Biochemist: The target is a DUF1801 domain-containing protein from a Chloroflexota bacterium.

Target sequence: MADSAALEAGVNRLLEEHPPGLQAIERALRATIQAAFPSAIEQVDFGNKLIAFGHSMKIRGLLFAIIAHKEHVNLQLADGADLADPTGLIEGTGKRIRHVKIRSVEAASSPGVVALILAQLAARPAA

Starting binder, a nanobody numbered sequentially from its first residue: QVQLQESGGGLVQPGGSLRLSCAASGRTDGTAIMGWFRQAPGKGREFVASILWSWGSTDYTDSVKGRFTISRDNAKNTMYLQMNNLKPEDTATYYCARSTSIFAGRDLDEYDHWGQGTQVTVSS

Modelled complex:
């Protein structure tokens, strides 16, 4: 109970530093992840300015992050290079880690984004 | 931009202990994870341990689990590796590394800065 209130306060503190348009996208994307991944363990990282989601907060349990940039929000995908991406949303050049650039509230809940979240969950199930 | 300096290596007998330090300086903001890697003569560089910088969550390769402990001091921008019950197979050059991605894990290609290394020799 206190942990949930502390999480929400932390999310609000992190997001309130961002322009209203980006904040709206971040909140929509967070809601999309929570809907697809109701068992997610979630934590705000103020040092890296992100919200992390995983089966646990152990390094190998982390699956997603929400990171604001100047004009868009990234959905980070721990195994993005290995995921099917039929609508071509995935960007990045890392060996395994990829992201999707989200530029609108509508895009944050798009079928393509939801499909990638589900694919990441399937690629790295709970230990 | 960020500089990493290892220290604490040396010669030790089997069963002995050493503590490595990795001091980070320069532009250290954005550090998400730090790790220790090692390279024995004639072998590739391999993962030893990592620590998420903000939360302190750790990961270890199987051969060191229970013997090595990674830790950090965020205020000093310093990571440590306490190595106990050292074995001849632990002989290697030990490198510290950092990444700006919490997902870097054991993937050495995801680390963007590296120290110069410190030698650990375990000899009977």
């Amino acid at each position: 109970m206190a942990d949930s209130a502390a999480l929400e306060a932390g999310v609000n503190r992190l997001l309130e530093e961002h322009p209203p348009g980006l904040q709206a996208i971040e909140r929509a994307l967070r809601a999309t992840i929570q809907a697809a991944f109701p068992s997610a363990i979630e934590q705000v990282d103020f040092g890296n300015k992100l919200i992390a989601f995983g089966h646990s907060m152990k390094i190998r349990g982390l699956l997603f992050a929400i990171i604001a940039h100047k004009e868009h929000v990234n959905l980070q995908l721990a195994d993005g290079a290995d995921l099917a991406d039929p609508t071509g949303l995935i960007e990045g050049t890392g060996k395994r880690i990829r992201h999707v650039k989200i530029r609108s509230v509508e895009a944050a809940s798009s079928p393509g984004v939801v499909a990638l979240i589900l694919a990441q969950l399937a690629a790295r199930p709970a230990a | 931009q960020v500089q990493l300096q290892e220290s604490g290596g040396g010669l030790v007998q089997p069963g002995g202990s050493l503590r490595l330090s990795c001091a980070a300086s320069g532009r250290t903001d954005g550090t998400a994870i730090m790790g220790w890697f090692r390279q024995a003569p004639g072998k590739g560089r391999e993962f030893v341990a990592s620590i998420l910088w903000s939360w302190g969550s750790t990961d270890y390769t199987d051969s060191v689990k229970g013997r090595f402990t990674i830790s950090r001091d965020n205020a000093k921008n310093t990571m440590y590796l306490q190595m106990n019950n050292l074995k001849p197979e632990d002989t290697a050059t030990y490198y510290c590394a950092r990444s700006t991605s919490i997902f870097a894990g054991r993937d050495l290609d995801e680390y963007d800065h590296w120290g110069q290394g410190t030698q650990v020799t375990v000899s009977s």

Every structure and every effect on binding discussed here is computed, not measured.

Tell me whether the S57T mutant, changed in CDR2, gains or loses affinity for the target.

Structural biologist: It is predicted to lose affinity, so the starting design remains the best design so far. In that design, the side chain of the binder's S57 hydrogen-bonds to the backbone of the target's M57. Threonine keeps the hydroxyl but adds a methyl group, and the model no longer places the residue reliably. My inference is that the extra bulk is poorly tolerated in this spot.

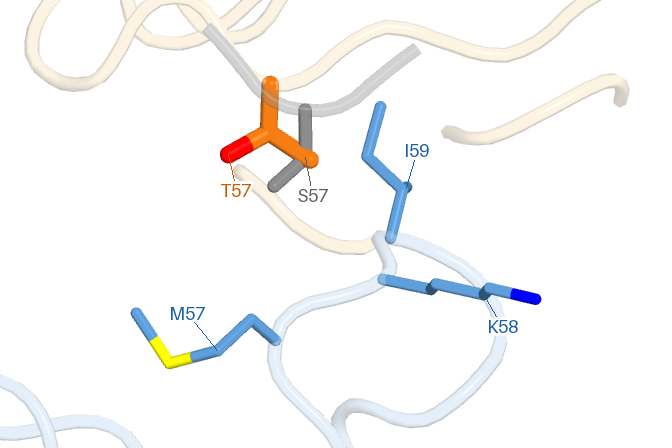
Close-up of S57T, with the old side chain in gray, the new one in orange and the target's M57, K58 and I59 in blue. Throughout, dashed lines are the polar contacts of just the one model drawn; only those that persist from model to model count as bonds in the text.

Biochemist: What verdict would you give S54D+I102F+F103M for binding the target? The first position is in CDR2, the other two in CDR3.

Structural biologist: Unfavourable; predicted binding goes down, and the starting design stays in place. There, S54 hydrogen-bonds to the target's D45, I102 packs against L50 and L62, and F103 reaches into a greasy patch that includes L62, L63, F64 and I97. None of the three replacements is placed with confidence. An aspartate facing D45 would probably suffer charge repulsion, but the mutations came together, so the blame can't be divided.

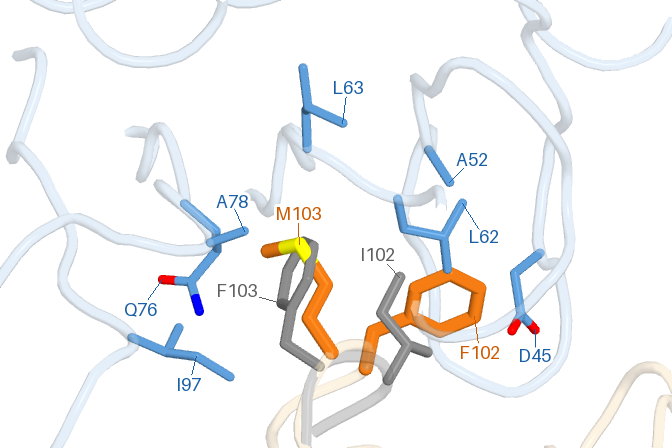
Close-up of F103M and I102F near the target's D45, A52, L62, L63, Q76, A78 and I97.

Biochemist: After A32G+D59E+F103Y, with one mutation in each CDR, is the binding to the target going down?

Structural biologist: Yes, it is expected to go down, and by a lot. Nothing is carried forward. A32 has only a marginal contact with the target's N48, while D59 lies against R60 and F103 fills the greasy patch. The model gives no trustworthy position for any of the new residues. Tyrosine would bring a polar hydroxyl to a largely nonpolar site, which may hurt, but this mutant can't show which mutation matters most.

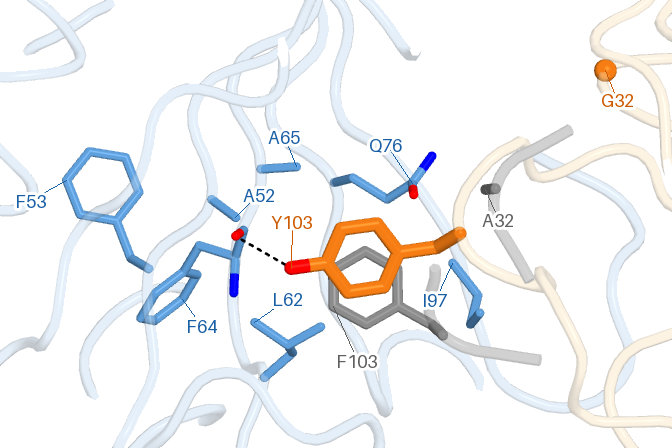
Close-up of F103Y and A32G near the target's A52, F53, L62, F64, A65, Q76 and I97.

Biochemist: If you tried I33M in CDR1, what outcome for binding would you anticipate?

Structural biologist: A large improvement, according to the predictions, so M33 becomes part of the best design so far. Isoleucine and methionine both pack on the target's I59, so the nonpolar contact is kept. The backbone of the neighbouring T31 also gains a hydrogen bond to N48. Methionine's longer, more flexible side chain may suit I59 better, though these contacts don't fully account for so large a gain.

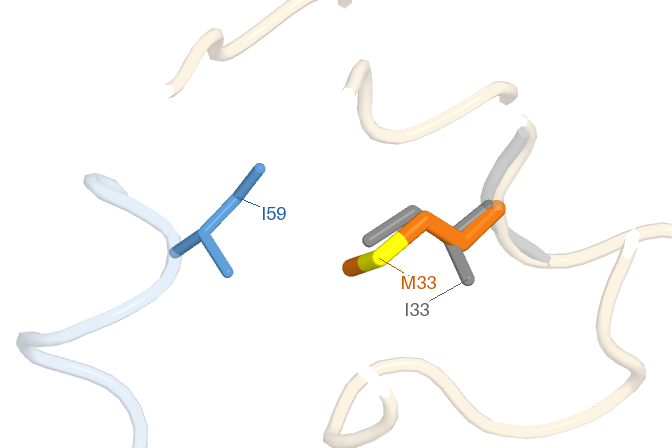
Close-up of I33M beside the target's I59.

Biochemist: Tell me whether the S54P mutant gains or loses affinity for the target. This is the CDR2 serine again, now changed alone.

Structural biologist: It loses a great deal of affinity in the predictions, and S54 stays. The serine side chain hydrogen-bonds to the target's D45. Proline's side chain has no group that can do this, and the model can't settle on a position for it. Losing that polar partner is the likeliest reason for the drop.

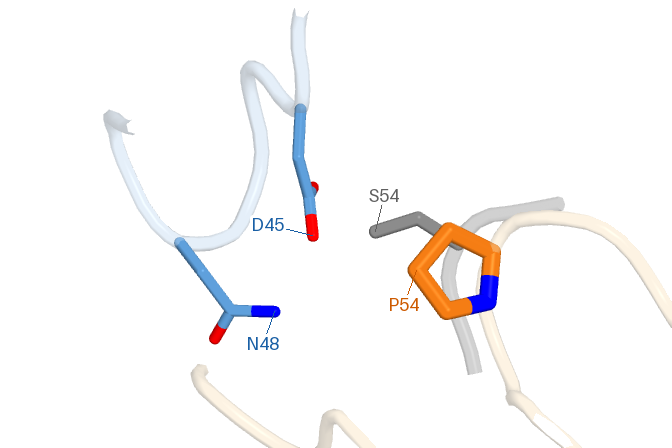
Close-up of S54P near the target's D45 and N48.

Biochemist: What verdict would you give S54E for binding the target?

Structural biologist: Unfavourable; binding is predicted to go down, and serine is kept once more. In place of a hydrogen bond to the target's D45, there is now a glutamate lying against it, two negative charges side by side. The binder's W55, next door, also loses its packing on M57 and L62. Repulsion between the acids probably explains at least part of the decline.

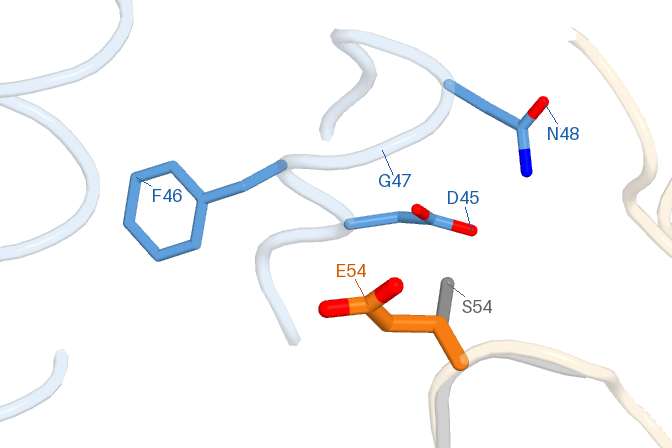
Close-up of S54E near the target's D45, F46, G47 and N48.

Biochemist: After F103L in CDR3, is the binding to the target going down?

Structural biologist: No, it is predicted to go up instead, and L103 is carried forward. Leucine gives up the phenylalanine's contacts with the target's F64 and A65 but still packs on L62, L63, Q76, A78 and I97. The backbone hydrogen bond to R96 survives. Elsewhere, S54 and E110 each gain a hydrogen bond, to N48 and to the backbone of I97, while T31 loses its bond to N48. A smaller nonpolar side chain seems to fit this patch better than a bulky ring.

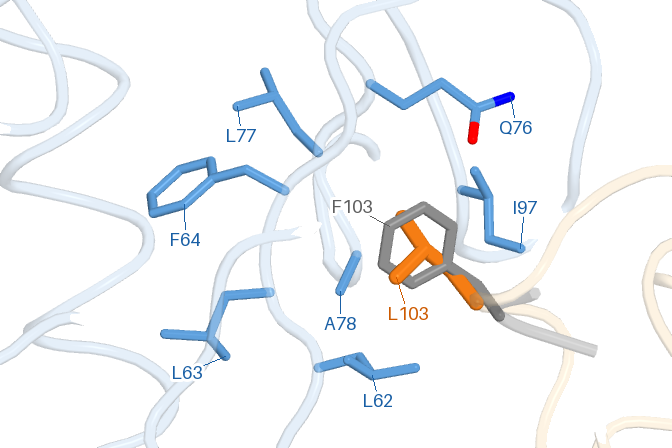
Close-up of F103L near the target's L62, L63, F64, Q76, L77, A78 and I97.

Biochemist: If you tried D29S in CDR1, what outcome for binding would you anticipate?

Structural biologist: Essentially no change in the computed ranking, so the best design so far keeps D29. Neither the aspartate nor the serine has a lasting contact with the target. W55 picks up some packing on the target's A52, with no visible benefit. The lack of direct contact probably explains why the charge can go without penalty.

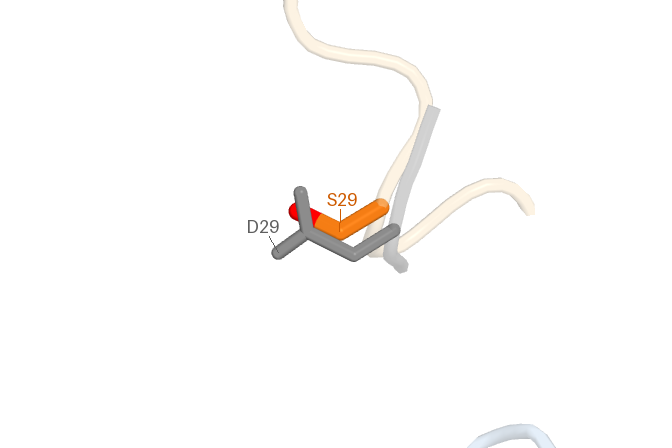
Close-up of D29S, with no target residue close enough to be drawn.

Biochemist: Tell me whether the D59E mutant, changed in CDR2, gains or loses affinity for the target.

Structural biologist: It is predicted to lose affinity, and D59 is retained. The aspartate packs on the target's I59 and R60. Glutamate forms a salt bridge with R60 but lets go of I59. In addition, the binder's K65 ends up near R60, like charge against like, and L103 loses its contact with L63. The charge is unchanged, so the extra length is the likely problem.

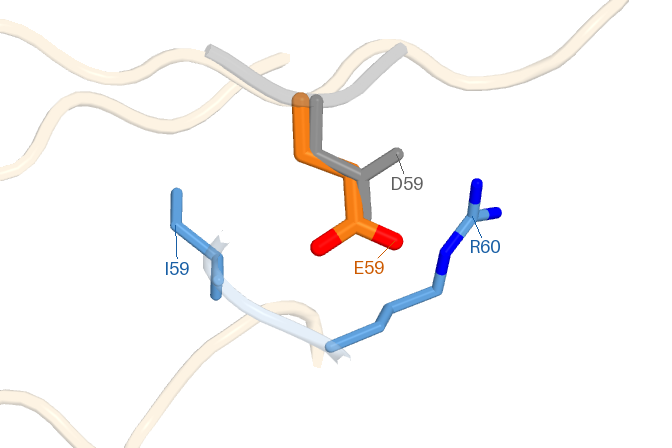
Close-up of D59E near the target's I59 and R60.

Biochemist: What verdict would you give D29S+A32P+E110D for binding the target? Two of these are in CDR1 and the last is in CDR3.

Structural biologist: Favourable; predicted binding goes up, and all three mutations are carried forward. S29 still has no steady contact. P32 packs on the target's N48, which A32 hardly reached. E110 hydrogen-bonded to the backbone of K95, R96 and I97; D110 instead forms a salt bridge with R96 and still packs on I97. T31 regains its backbone hydrogen bond to N48, and L103 adds contacts with F64 and L77, although a few other contacts disappear. D29S alone was flat, so the gain probably depends on P32, D110 or both, but they aren't tested separately.

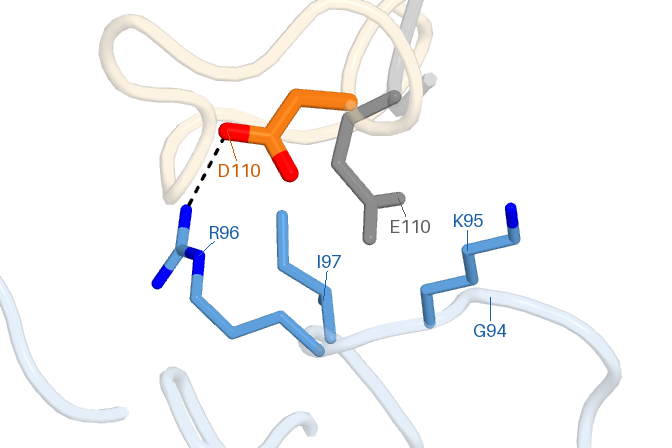
Close-up of E110D near the target's G94, K95, R96 and I97.

Biochemist: After W55K in CDR2, is the binding to the target going down?

Structural biologist: Yes, it goes sharply down in the predictions, and W55 stays. The tryptophan covers the target's Q43, D45 and M57; the lysine touches only Q43. Hydrogen bonds from T31 to N48 and from S57 to the backbone of M57 vanish as well. Lysine has no broad aromatic surface, and its positive charge doesn't earn a modelled contact with D45 in return.

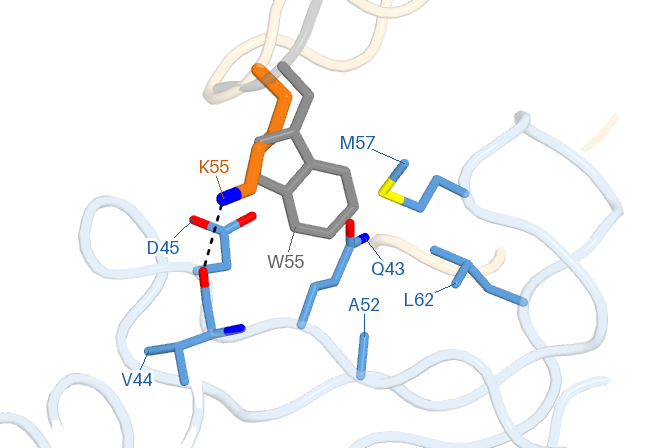
Close-up of W55K near the target's Q43, V44, D45, A52, M57 and L62.

Biochemist: If you tried D109S in CDR3, what outcome for binding would you anticipate?

Structural biologist: Essentially no change is expected, and the best design so far keeps D109. Both side chains pack on the target's K95. Since removing the negative charge costs nothing noticeable, that charge probably contributes little here, even with a lysine alongside.

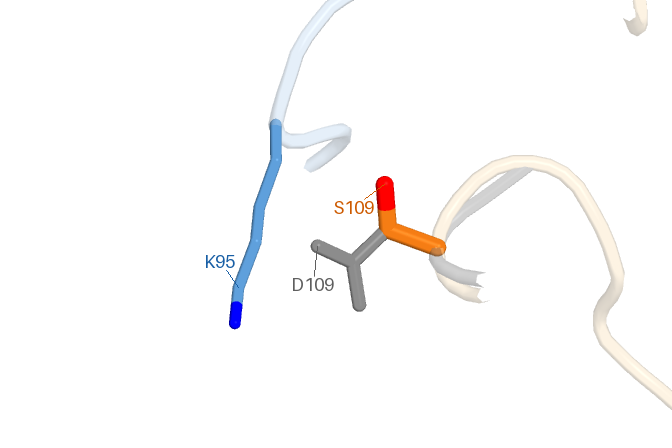
Close-up of D109S beside the target's K95.

Biochemist: Tell me whether the D59N mutant gains or loses affinity for the target.

Structural biologist: It loses much of its predicted affinity, so the aspartate remains. D59 now packs on the target's I59 and forms a salt bridge with R60. Asparagine is almost the same size and still packs on I59, but it is neutral and the salt bridge is gone. S57 also loses its bond to the backbone of M57, and I102 its contact with L62. The missing charge is the most direct explanation.

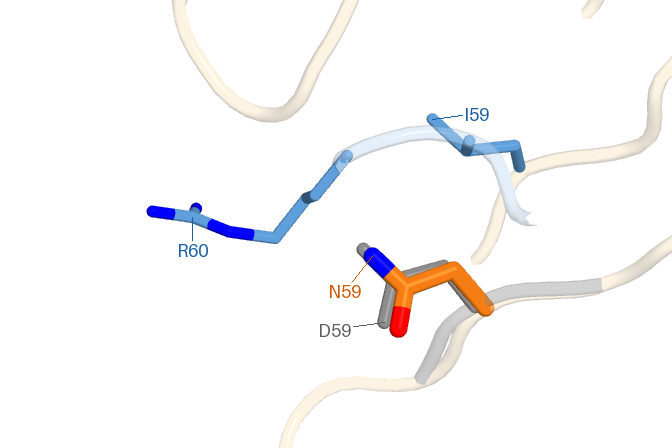
Close-up of D59N near the target's I59 and R60.

Biochemist: What verdict would you give L52A+D59G+D109F for binding the target? The first two are in CDR2, the third in CDR3.

Structural biologist: Unfavourable; binding is predicted to go down, and none of the three is kept. The binder's L52 packs on the target's I59, but alanine is too short to hold that contact. G59 loses the salt bridge with R60 and only grazes I59. F109 still packs on K95. Losing nonpolar cover and charge together plausibly explains the decline, though the individual shares are unknown.

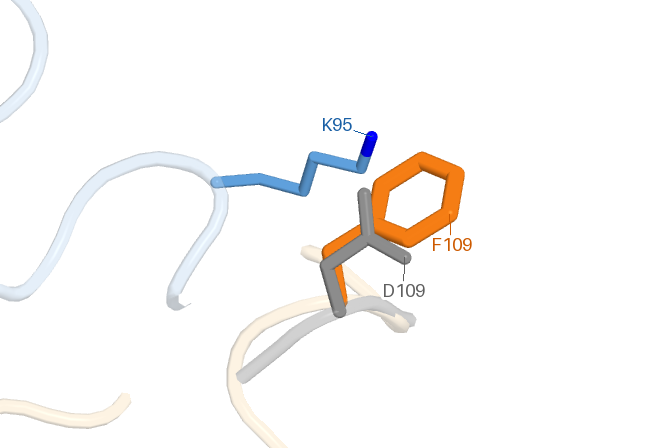
Close-up of D109F beside the target's K95.

Biochemist: After M34A, at the end of CDR1, is the binding to the target going down?

Structural biologist: No, it is predicted to go up, and A34 is carried forward. Neither side chain has a steady contact with the target, so any effect must be indirect. The backbone of G30 gains a hydrogen bond to N48, and I102 now packs on the target's A52. The smaller residue may let the loops settle differently, but the contacts don't establish that.

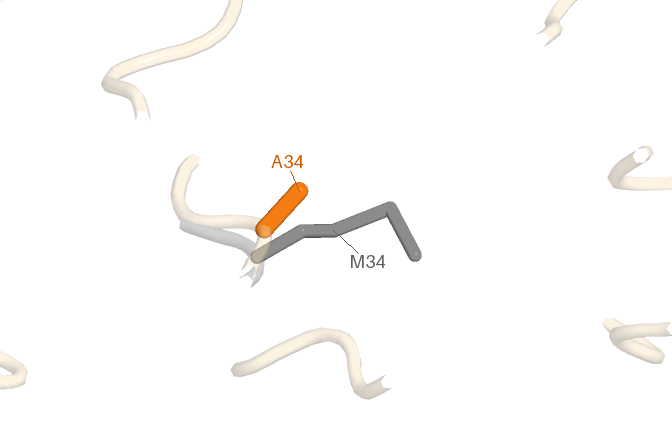
Close-up of M34A, with no target residue close enough to be drawn.

Biochemist: Which design is the overall best, then?

Structural biologist: The M34A mutant, which also carries D29S, A32P, I33M, F103L and E110D. It is predicted to bind far better than the starting design.

Final binder sequence: QVQLQESGGGLVQPGGSLRLSCAASGRTSGTPMAGWFRQAPGKGREFVASILWSWGSTDYTDSVKGRFTISRDNAKNTMYLQMNNLKPEDTATYYCARSTSILAGRDLDDYDHWGQGTQVTVSS

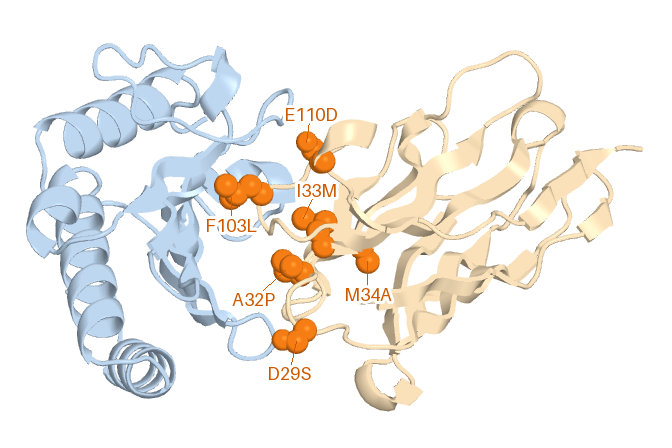
The whole final complex, with the target in pale blue, the binder in pale orange and the side chains that differ from the start as orange spheres.

Biochemist: What does this target want from a binder, position by position?

Structural biologist: Around the target's I59 and R60, the predictions favor methionine at 33, leucine at 52 and aspartate at 59. Position 59 needs both the negative charge and the short length: asparagine loses the first, glutamate overshoots. Alanine at 52 was tried only alongside other mutations, so its own cost is uncertain.

Near D45 and M57, they favor serine at 54, tryptophan at 55 and serine at 57. Keep acids away from D45, don't swap the broad aromatic for lysine, and don't add bulk at 57.

Biochemist: And CDR3?

Structural biologist: The greasy patch around L62, L63 and I97 favors leucine at 103, with isoleucine at 102 beside it. Phenylalanine at 103 is predicted to be weaker; methionine and tyrosine there appeared only in losing combinations. Near R96, acids look suitable: D107 keeps a salt bridge throughout, though it was never varied, and D110 adds another, though it arrived together with P32.

Positions 29 and 109 tolerate serine, so they are poor places to look for large gains. Alanine at 34 is a reminder that a residue without target contact can still matter. Overall, the predictions favor compact nonpolar side chains on the greasy surface, acids beside the arginines, and small hydroxyls where the target offers a hydrogen-bonding partner.